# Designing a nanobody against a Rap1a immunity protein domain

Target, a Rap1a immunity protein domain-containing protein from Sphingomonadales: MVRAGVLAALVAAVWAAPASAQSMRADIFLQKADALAAKGPLALLSGDMGKLKAEMRGSAEQLRAERLAAVKAGQKPVYCPPAQQGNLGVSEILDHFRSIPVAERSRMTTKDAFKRLMMKKYPCPA

Starting binder, a nanobody (VHH): DVQLVESGGGLVQPGGSLRLSCAYSGSINISYAIDWYRQAPGKERELVAGITHLVGVPADSTNYADSVKGRFTISRDSAKNTVYLQMNSLKPEDTAVYYCNADLVIRGKFYIYWGQGTQVTVSS

The predicted pose of the binder on its target:
Amino acid sequence: MVRAGVLAALVAAVWAAPASAQSMRADIFLQKADALAAKGPLALLSGDMGKLKAEMRGSAEQLRAERLAAVKAGQKPVYCPPAQQGNLGVSEILDHFRSIPVAERSRMTTKDAFKRLMMKKYPCPA
Amino acid sequence: DVQLVESGGGLVQPGGSLRLSCAYSGSINISYAIDWYRQAPGKERELVAGITHLVGVPADSTNYADSVKGRFTISRDSAKNTVYLQMNSLKPEDTAVYYCNADLVIRGKFYIYWGQGTQVTVSS
Repeated sequence: MVRAGVLAALVAAVWAAPASAQSMRADIFLQKADALAAKGPLALLSGDMGKLKAEMRGSAEQLRAERLAAVKAGQKPVYCPPAQQGNLGVSEILDHFRSIPVAERSRMTTKDAFKRLMMKKYPCPA
Repeated sequence: DVQLVESGGGLVQPGGSLRLSCAYSGSINISYAIDWYRQAPGKERELVAGITHLVGVPADSTNYADSVKGRFTISRDSAKNTVYLQMNSLKPEDTAVYYCNADLVIRGKFYIYWGQGTQVTVSS
């Protein structure tokens, strides 16, 4: 008789399925951001604006979760933001991405690029 | 520095109405997009409605999530630097914290701000 084994296999397959919500490549993010900037105010009507905003929010949320998990485990976090973090400017983010060599951008995620910016902006005390 | 202030949340019975406001502190006539998002307990934040104003373009562009079409209306009052979300025929599933998010274009640069959120509760 088909049993909890079938449901367990389906649940296990669902749980074992890769988390395909991988962060966008940093070079693609920057390419799209530059294309939007070239549109001026018309960028506000672009669906790519929404996608890039979601990518930035997702990256920040993932980094926050990783930092909090490290602290809970008694490990040193990779960056130490103030308790009340101010707004991070869009031009500051994009200037940081531009400072990364092109070849390197193609081999890293947007999350990784944000991580470097956070480490630079909010270093932890020694 | 720009601040976004949401207001108008509260407790309402099913079928009732609320009007949310999102006011920004800028005084400059600029192009912007203001979106309302909501987040219910245990759920991801989702887009509800958005409005885009472009300097020199008379008509605003609006959009809505399918779940709110016909019940919610987004509008703006440029004289007050305020965007409104009129929420009619409210349902318990509309219960959430509602956030406004502003994308501003000032002198060719983009600025993105989030409001602090306002609670909307629909229960009998």

The target site is mostly helical. It includes a nonpolar stretch from Leu36 to Met49, along with Leu52, Val90, the positively charged Lys53 and Arg57, and the loop residues Gly40 and Asn87. All structures and binding effects here are computed, not measured, and may be mistaken.

Numbering runs sequentially along each chain, without an antibody scheme. Every replacement is in the binder, whose binding loops are CDR1, CDR2 and CDR3. Each mutant is made from the best design so far and compared with it, and is kept only if it ranks higher.

## Leu54→Phe and Tyr113→Lys

Problem: What happens when CDR2 gains an aromatic ring and CDR3 trades one for a positive charge?

Solution: The mutant ranks lower. Leu54 rests against target Pro41, Leu44 and Leu45, whereas Phe54 misses Leu44. Lys113 only grazes target Asn87, where the tyrosine packed. Binder Phe110 also exchanges target Leu44 for Ala37. Looser packing may be the cost, but neither replacement can be singled out.

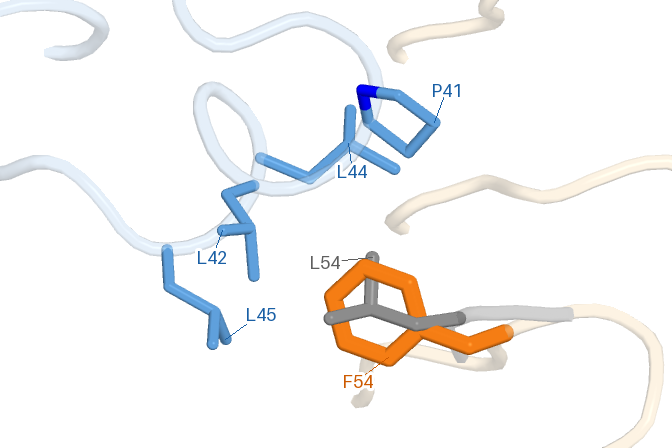
Leu54→Phe beside target Pro41, Leu44 and Leu45, with the old side chain gray, the new one orange and the target blue. Each close-up shows one of several predicted models, with close polar atoms joined by dashes; the text counts only contacts that most of the models share.

## Asn101→Gln and Asp103→Ile

Problem: How does CDR3 fare with a longer amide and a hydrophobic residue in place of an acid?

Solution: Predicted binding is essentially unchanged. Gln101 preserves the hydrogen bond to target Lys53. Ile103 gives up the salt bridge to that lysine but still lies against it, and adds target Leu44 and Met49. Nonpolar contact may compensate for the lost charge pair.

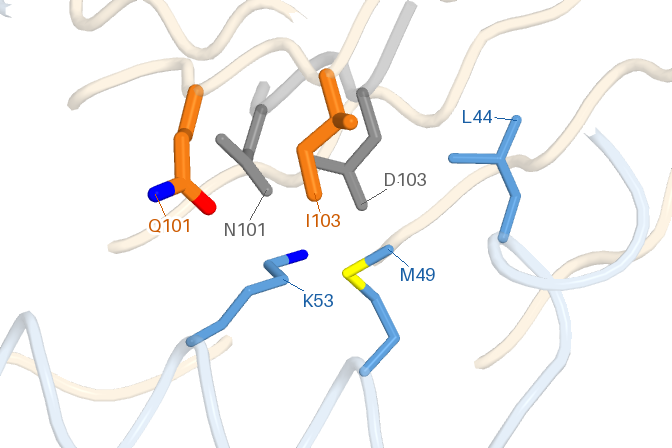
Asp103→Ile and Asn101→Gln near target Leu44, Met49 and Lys53.

## His53→Arg and Ile112→Asp

Problem: What do a positive charge in CDR2 and a negative one in CDR3 do?

Solution: The mutant ranks about level. Neither residue at binder position 53 holds a steady contact, and Asp112 largely loses the isoleucine's packing on target Val90. The binder shifts, bringing its Phe110 onto target Leu36 and Ala37 while other contacts lapse, so gains and losses may cancel.

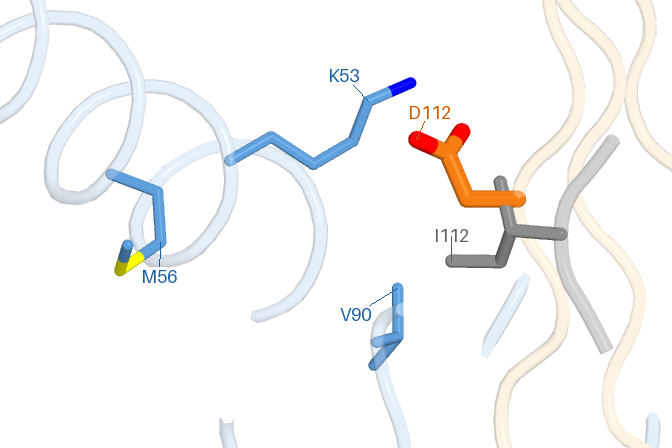
Ile112→Asp near target Lys53, Met56 and Val90.

## Ser31→Tyr

Problem: What follows when a small CDR1 residue becomes a large aromatic one?

Solution: Predicted binding is sharply reduced. Ser31 just brushes target Pro41 and Leu44, and with tyrosine the model cannot place the binder reliably. There may be little room at this edge of the interface.

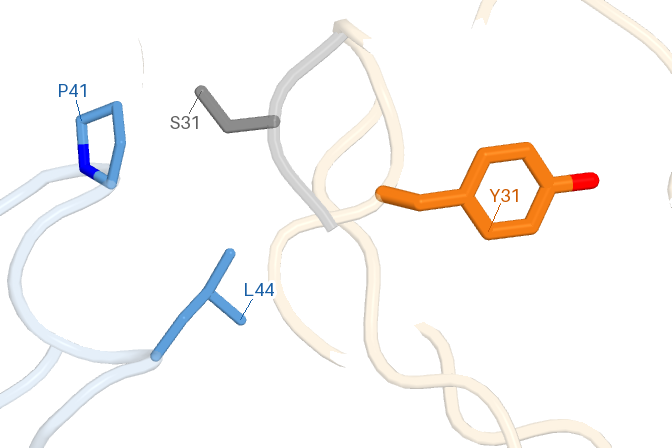
Ser31→Tyr overlaid on the earlier pose, beside target Pro41 and Leu44.

## Leu54→Ile

Problem: Does the branching of this CDR2 side chain matter?

Solution: In silico, the two perform about equally. Ile54 keeps target Pro41 and Leu44 but loses Leu45. This nonpolar surface seems to accept either shape.

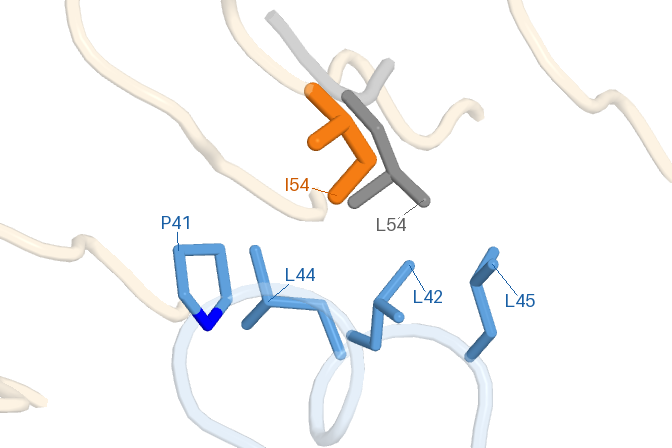
Leu54→Ile beside target Pro41, Leu42, Leu44 and Leu45.

## Asn101→Asp and Phe110→Ile

Problem: How does CDR3 respond to an added acid and a smaller hydrophobic residue?

Solution: The ranking hardly moves. Position 101 swaps its hydrogen bond to target Lys53 for a salt bridge with target Arg57. Phe110 covers target Gly40, Ala43, Leu44 and Met49, while Ile110 keeps only Met49 and picks up Val90. The new charge pair may offset the reduced packing.

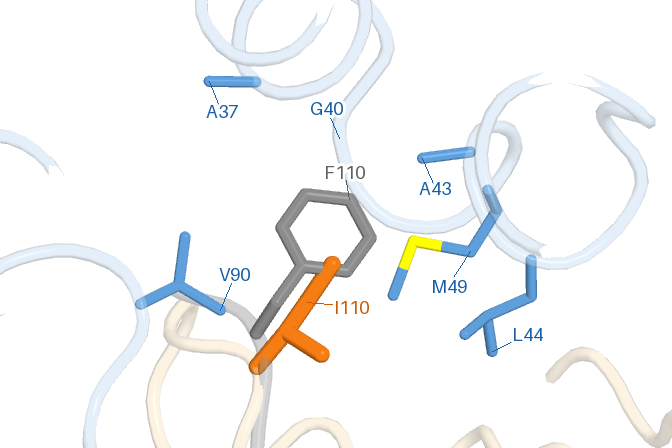
Phe110→Ile among target Ala43, Leu44, Met49 and Val90.

## Ser31→Val and Ile112→Gln

Problem: What if CDR1 gains a branched hydrophobic residue while CDR3 trades one for an amide?

Solution: By the model, this mutant is far less likely to bind. No dependable pose remains to show what becomes of Ile112's contact with target Val90. Since polar Asp112 was tolerated and Tyr31 was not, suspicion falls on enlarging Ser31, though the pair cannot be separated.

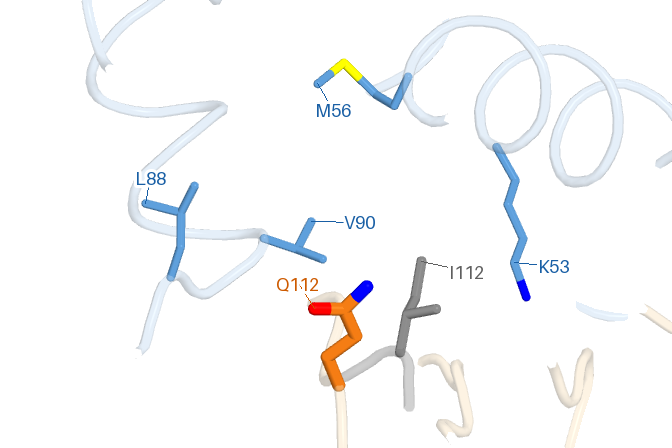
Ile112→Gln near target Lys53, Met56, Leu88 and Val90.

## Ala33→Gly and Thr52→Val

Problem: What comes of removing a methyl group in CDR1 and a hydroxyl in CDR2?

Solution: The mutant underperforms badly in silico. Binder Ala33 and Thr52 both sit against target Leu44, with Thr52 also reaching Leu45, and the mutant's placement is uncertain. Glycine could loosen the loop, or valine could remove a useful polar group.

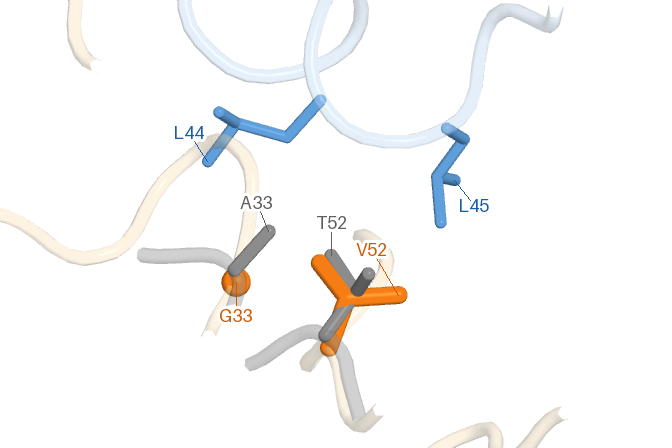
Ala33→Gly and Thr52→Val overlaid on the earlier pose, beside target Leu44 and Leu45.

## Val105→Tyr and Ile112→Trp

Problem: How do two large aromatic residues in CDR3 affect the design?

Solution: The pair is predicted to strengthen binding, and both replacements carry forward. Where Ile112 met only target Val90, Trp112 also spreads over Met49, Leu52, Lys53 and Met56. Tyr105 keeps target Pro41 and trades Leu44 for Gly40. The pose shifts, and binder Asn101 loses its hydrogen bond to target Lys53. The broad indole ring plausibly buries more nonpolar surface, although tyrosine may contribute too.

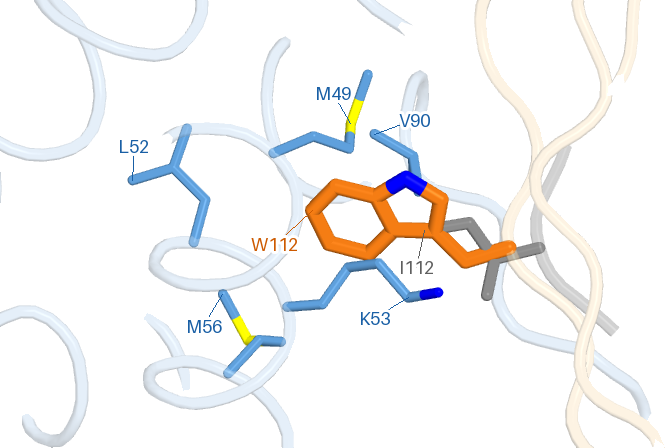
Ile112→Trp among target Met49, Leu52, Lys53, Met56 and Val90.

## Tyr105→Leu and Phe110→Tyr

Problem: What happens when CDR3 loses a tyrosine at one position and gains one at another?

Solution: Predicted binding is reduced. Leu105 retains target Pro41 but loses Gly40. Tyr110 keeps most of the phenylalanine's packing, hydrogen-bonds to the backbone of target Gly40 and forms a backbone-to-backbone bond with target Val90. These contacts look favorable and do not explain the drop.

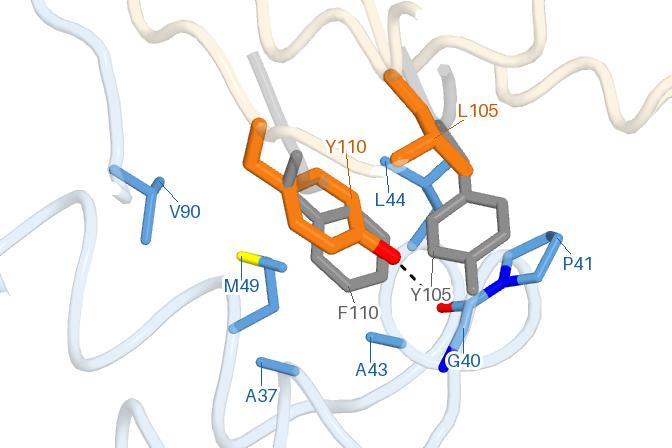
Tyr105→Leu and Phe110→Tyr near target Gly40, Pro41, Met49 and Val90.

## Asp35→Ile

Problem: What is the effect of making this acidic CDR1 position hydrophobic?

Solution: The mutant ranks higher and becomes the best design so far. Asp35 formed a salt bridge with target Lys53 in the starting design, but by now has no steady target contact. Ile35 only skims that lysine. The benefit may come from removing an unpaired charge, which is costly to shield from water.

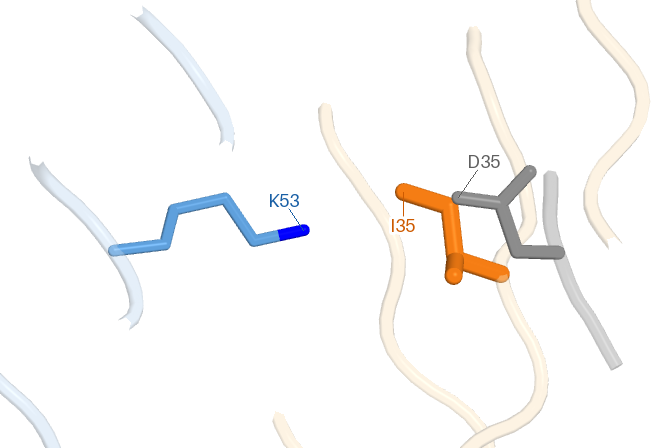
Asp35→Ile beside target Lys53.

## Asp103→Trp and Phe110→Met

Problem: What if CDR3 exchanges an acid for a bulky ring, and a ring for a flexible chain?

Solution: The changes are predicted to weaken binding greatly. Asp103 pairs with target Lys53, and Phe110 lies on target Ala43, Leu44 and Met49; the mutant has no convincing pose. Isoleucine was tolerated at each position in earlier mutants, so crowding by tryptophan or a poor methionine fit may matter beyond the lost contacts.

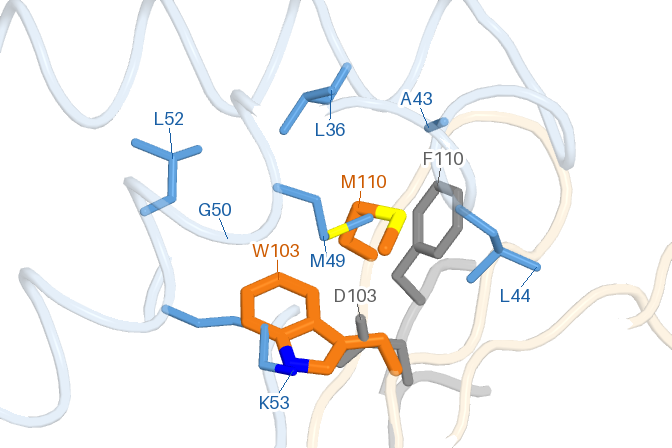
Asp103→Trp and Phe110→Met overlaid on the earlier pose, near target Leu44, Met49 and Lys53.

## Tyr105→Val and Trp112→Asp

Problem: How does CDR3 fare with valine restored at 105 and an acid at 112?

Solution: This mutant underperforms in silico. Val105 touches target Pro41 and Leu44, as it did originally. Asp112 makes a salt bridge with target Lys53 but forfeits the tryptophan's packing on Met49, Leu52, Met56 and Val90. A charge pair seems a poor substitute for that coverage, though valine's share is unresolved.

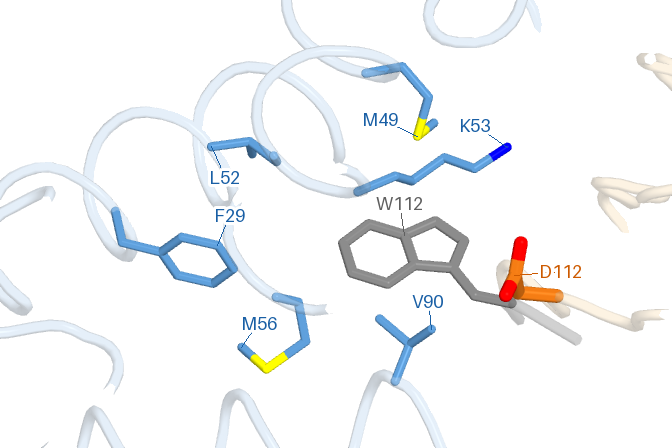
Trp112→Asp among target Met49, Leu52, Lys53, Met56 and Val90.

## Leu54→Phe

Problem: What does this CDR2 replacement do alone, in the current design?

Solution: The mutant is about as likely to bind, by the model. Phe54 adds target Leu42 and Leu45 to the leucine's Pro41 and Leu44, without evident benefit. This hints that Tyr113→Lys caused the first mutant's decline, although the surrounding design has since changed.

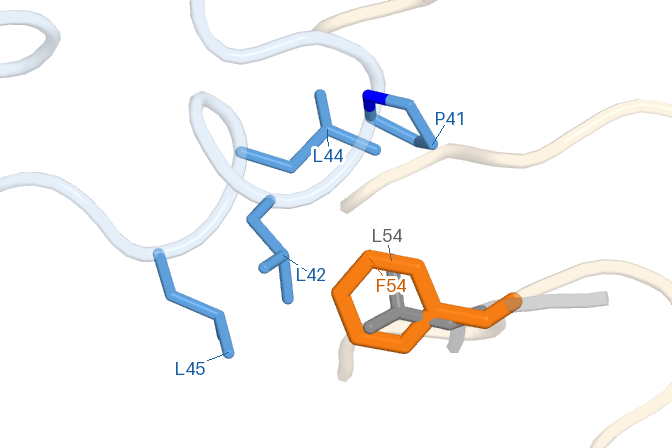
Leu54→Phe beside target Pro41, Leu42, Leu44 and Leu45.

## Tyr105→Glu and Tyr113→Gly

Problem: What results when two CDR3 tyrosines become an acid and a glycine?

Solution: The mutant ranks far lower. The tyrosines rested on target Gly40 and Pro41, and on target Asn87, respectively, and now the model finds no reliable arrangement. Glutamate may be ill suited to the uncharged surface around Pro41, and glycine may make the loop too flexible.

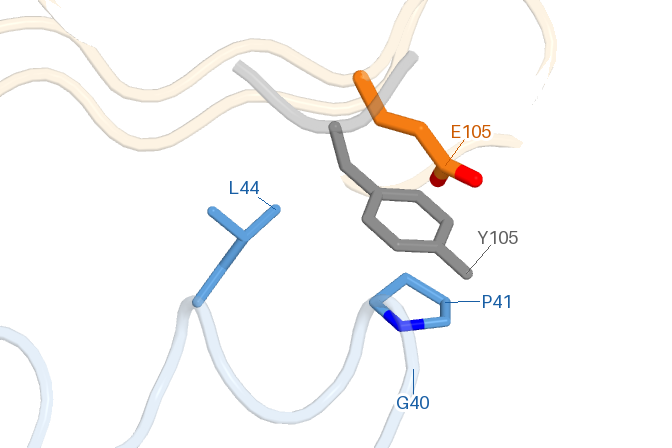
Tyr105→Glu overlaid on the earlier pose, beside target Gly40, Pro41 and Leu44.

## Asp103→Tyr and Phe110→Met

Problem: How does tyrosine at 103 combine with methionine at 110 in CDR3?

Solution: Predicted binding falls steeply. The replacements remove the acid paired with target Lys53 and the ring against target Met49, leaving the pose unresolved. Both mutants with an aromatic residue at 103 also carry Met110, so either feature could be responsible.

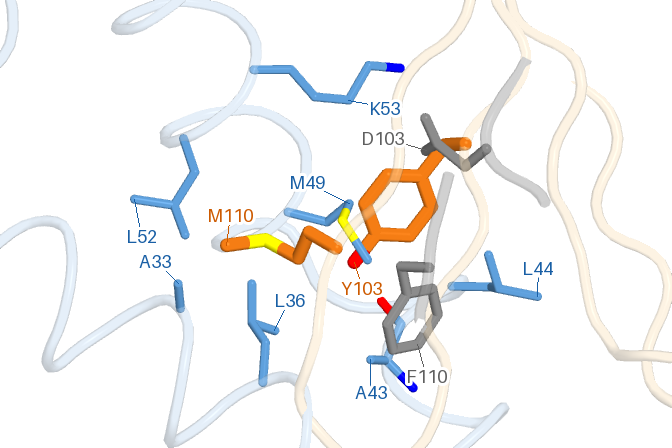
Asp103→Tyr and Phe110→Met overlaid on the earlier pose, near target Leu44, Met49 and Lys53.

## Ile30→Thr and Tyr105→Val

Problem: What do a more polar CDR1 residue and a smaller CDR3 residue do together?

Solution: The mutant outperforms the best design so far in silico, and both replacements are kept. Position 30 has no steady target contact before or after. Val105 trades target Gly40 for Leu44 while keeping Pro41. Binder Phe110 leaves target Leu44 for Leu36 and Ala37, and binder Tyr37, in the framework, gains a hydrogen bond to target Lys53. This rearrangement may explain the gain, which neither replacement can claim alone.

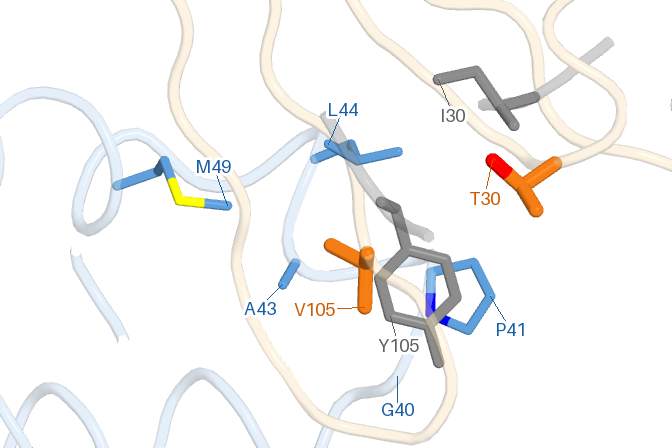
Ile30→Thr and Tyr105→Val, with target Gly40, Pro41, Leu44 and Met49.

## The resulting design

That last mutant is the best overall. It differs from the start by Ile30→Thr, Asp35→Ile and Ile112→Trp, ranks far higher, and has a confidently predicted interface.

Final sequence: DVQLVESGGGLVQPGGSLRLSCAYSGSINTSYAIIWYRQAPGKERELVAGITHLVGVPADSTNYADSVKGRFTISRDSAKNTVYLQMNSLKPEDTAVYYCNADLVIRGKFYWYWGQGTQVTVSS

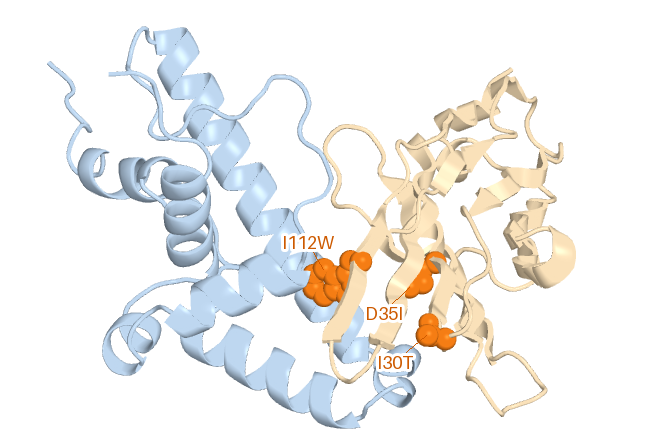
The final complex, with the target pale blue, the binder pale orange and the side chains that differ from the start as orange spheres.

## What this target wants from a binder

The predictions favor broad hydrophobic coverage from CDR3. Binder Trp112 spans target Met49, Leu52, Lys53 and Val90, while Phe110 covers target Ala33, Leu36, Ala37 and Met49. Compact Val105 suits target Pro41 and Leu44. In CDR2, Thr52 meets target Leu44 and Leu45, and position 54 accepts leucine, isoleucine or phenylalanine against target Pro41.

Target Lys53 is the polar focus, held by binder Tyr37, Asn101 and Asp103, although the salt bridge from Asp103 can be traded for packing. At binder position 35, the model prefers isoleucine to an unpaired acid.

The predictions argue against enlarging Ser31 or giving up Trp112 for an acid. They also disfavor an aromatic residue at 103 with Met110, Gly33 with Val52, and Glu105 with Gly113, each judged only as a pair.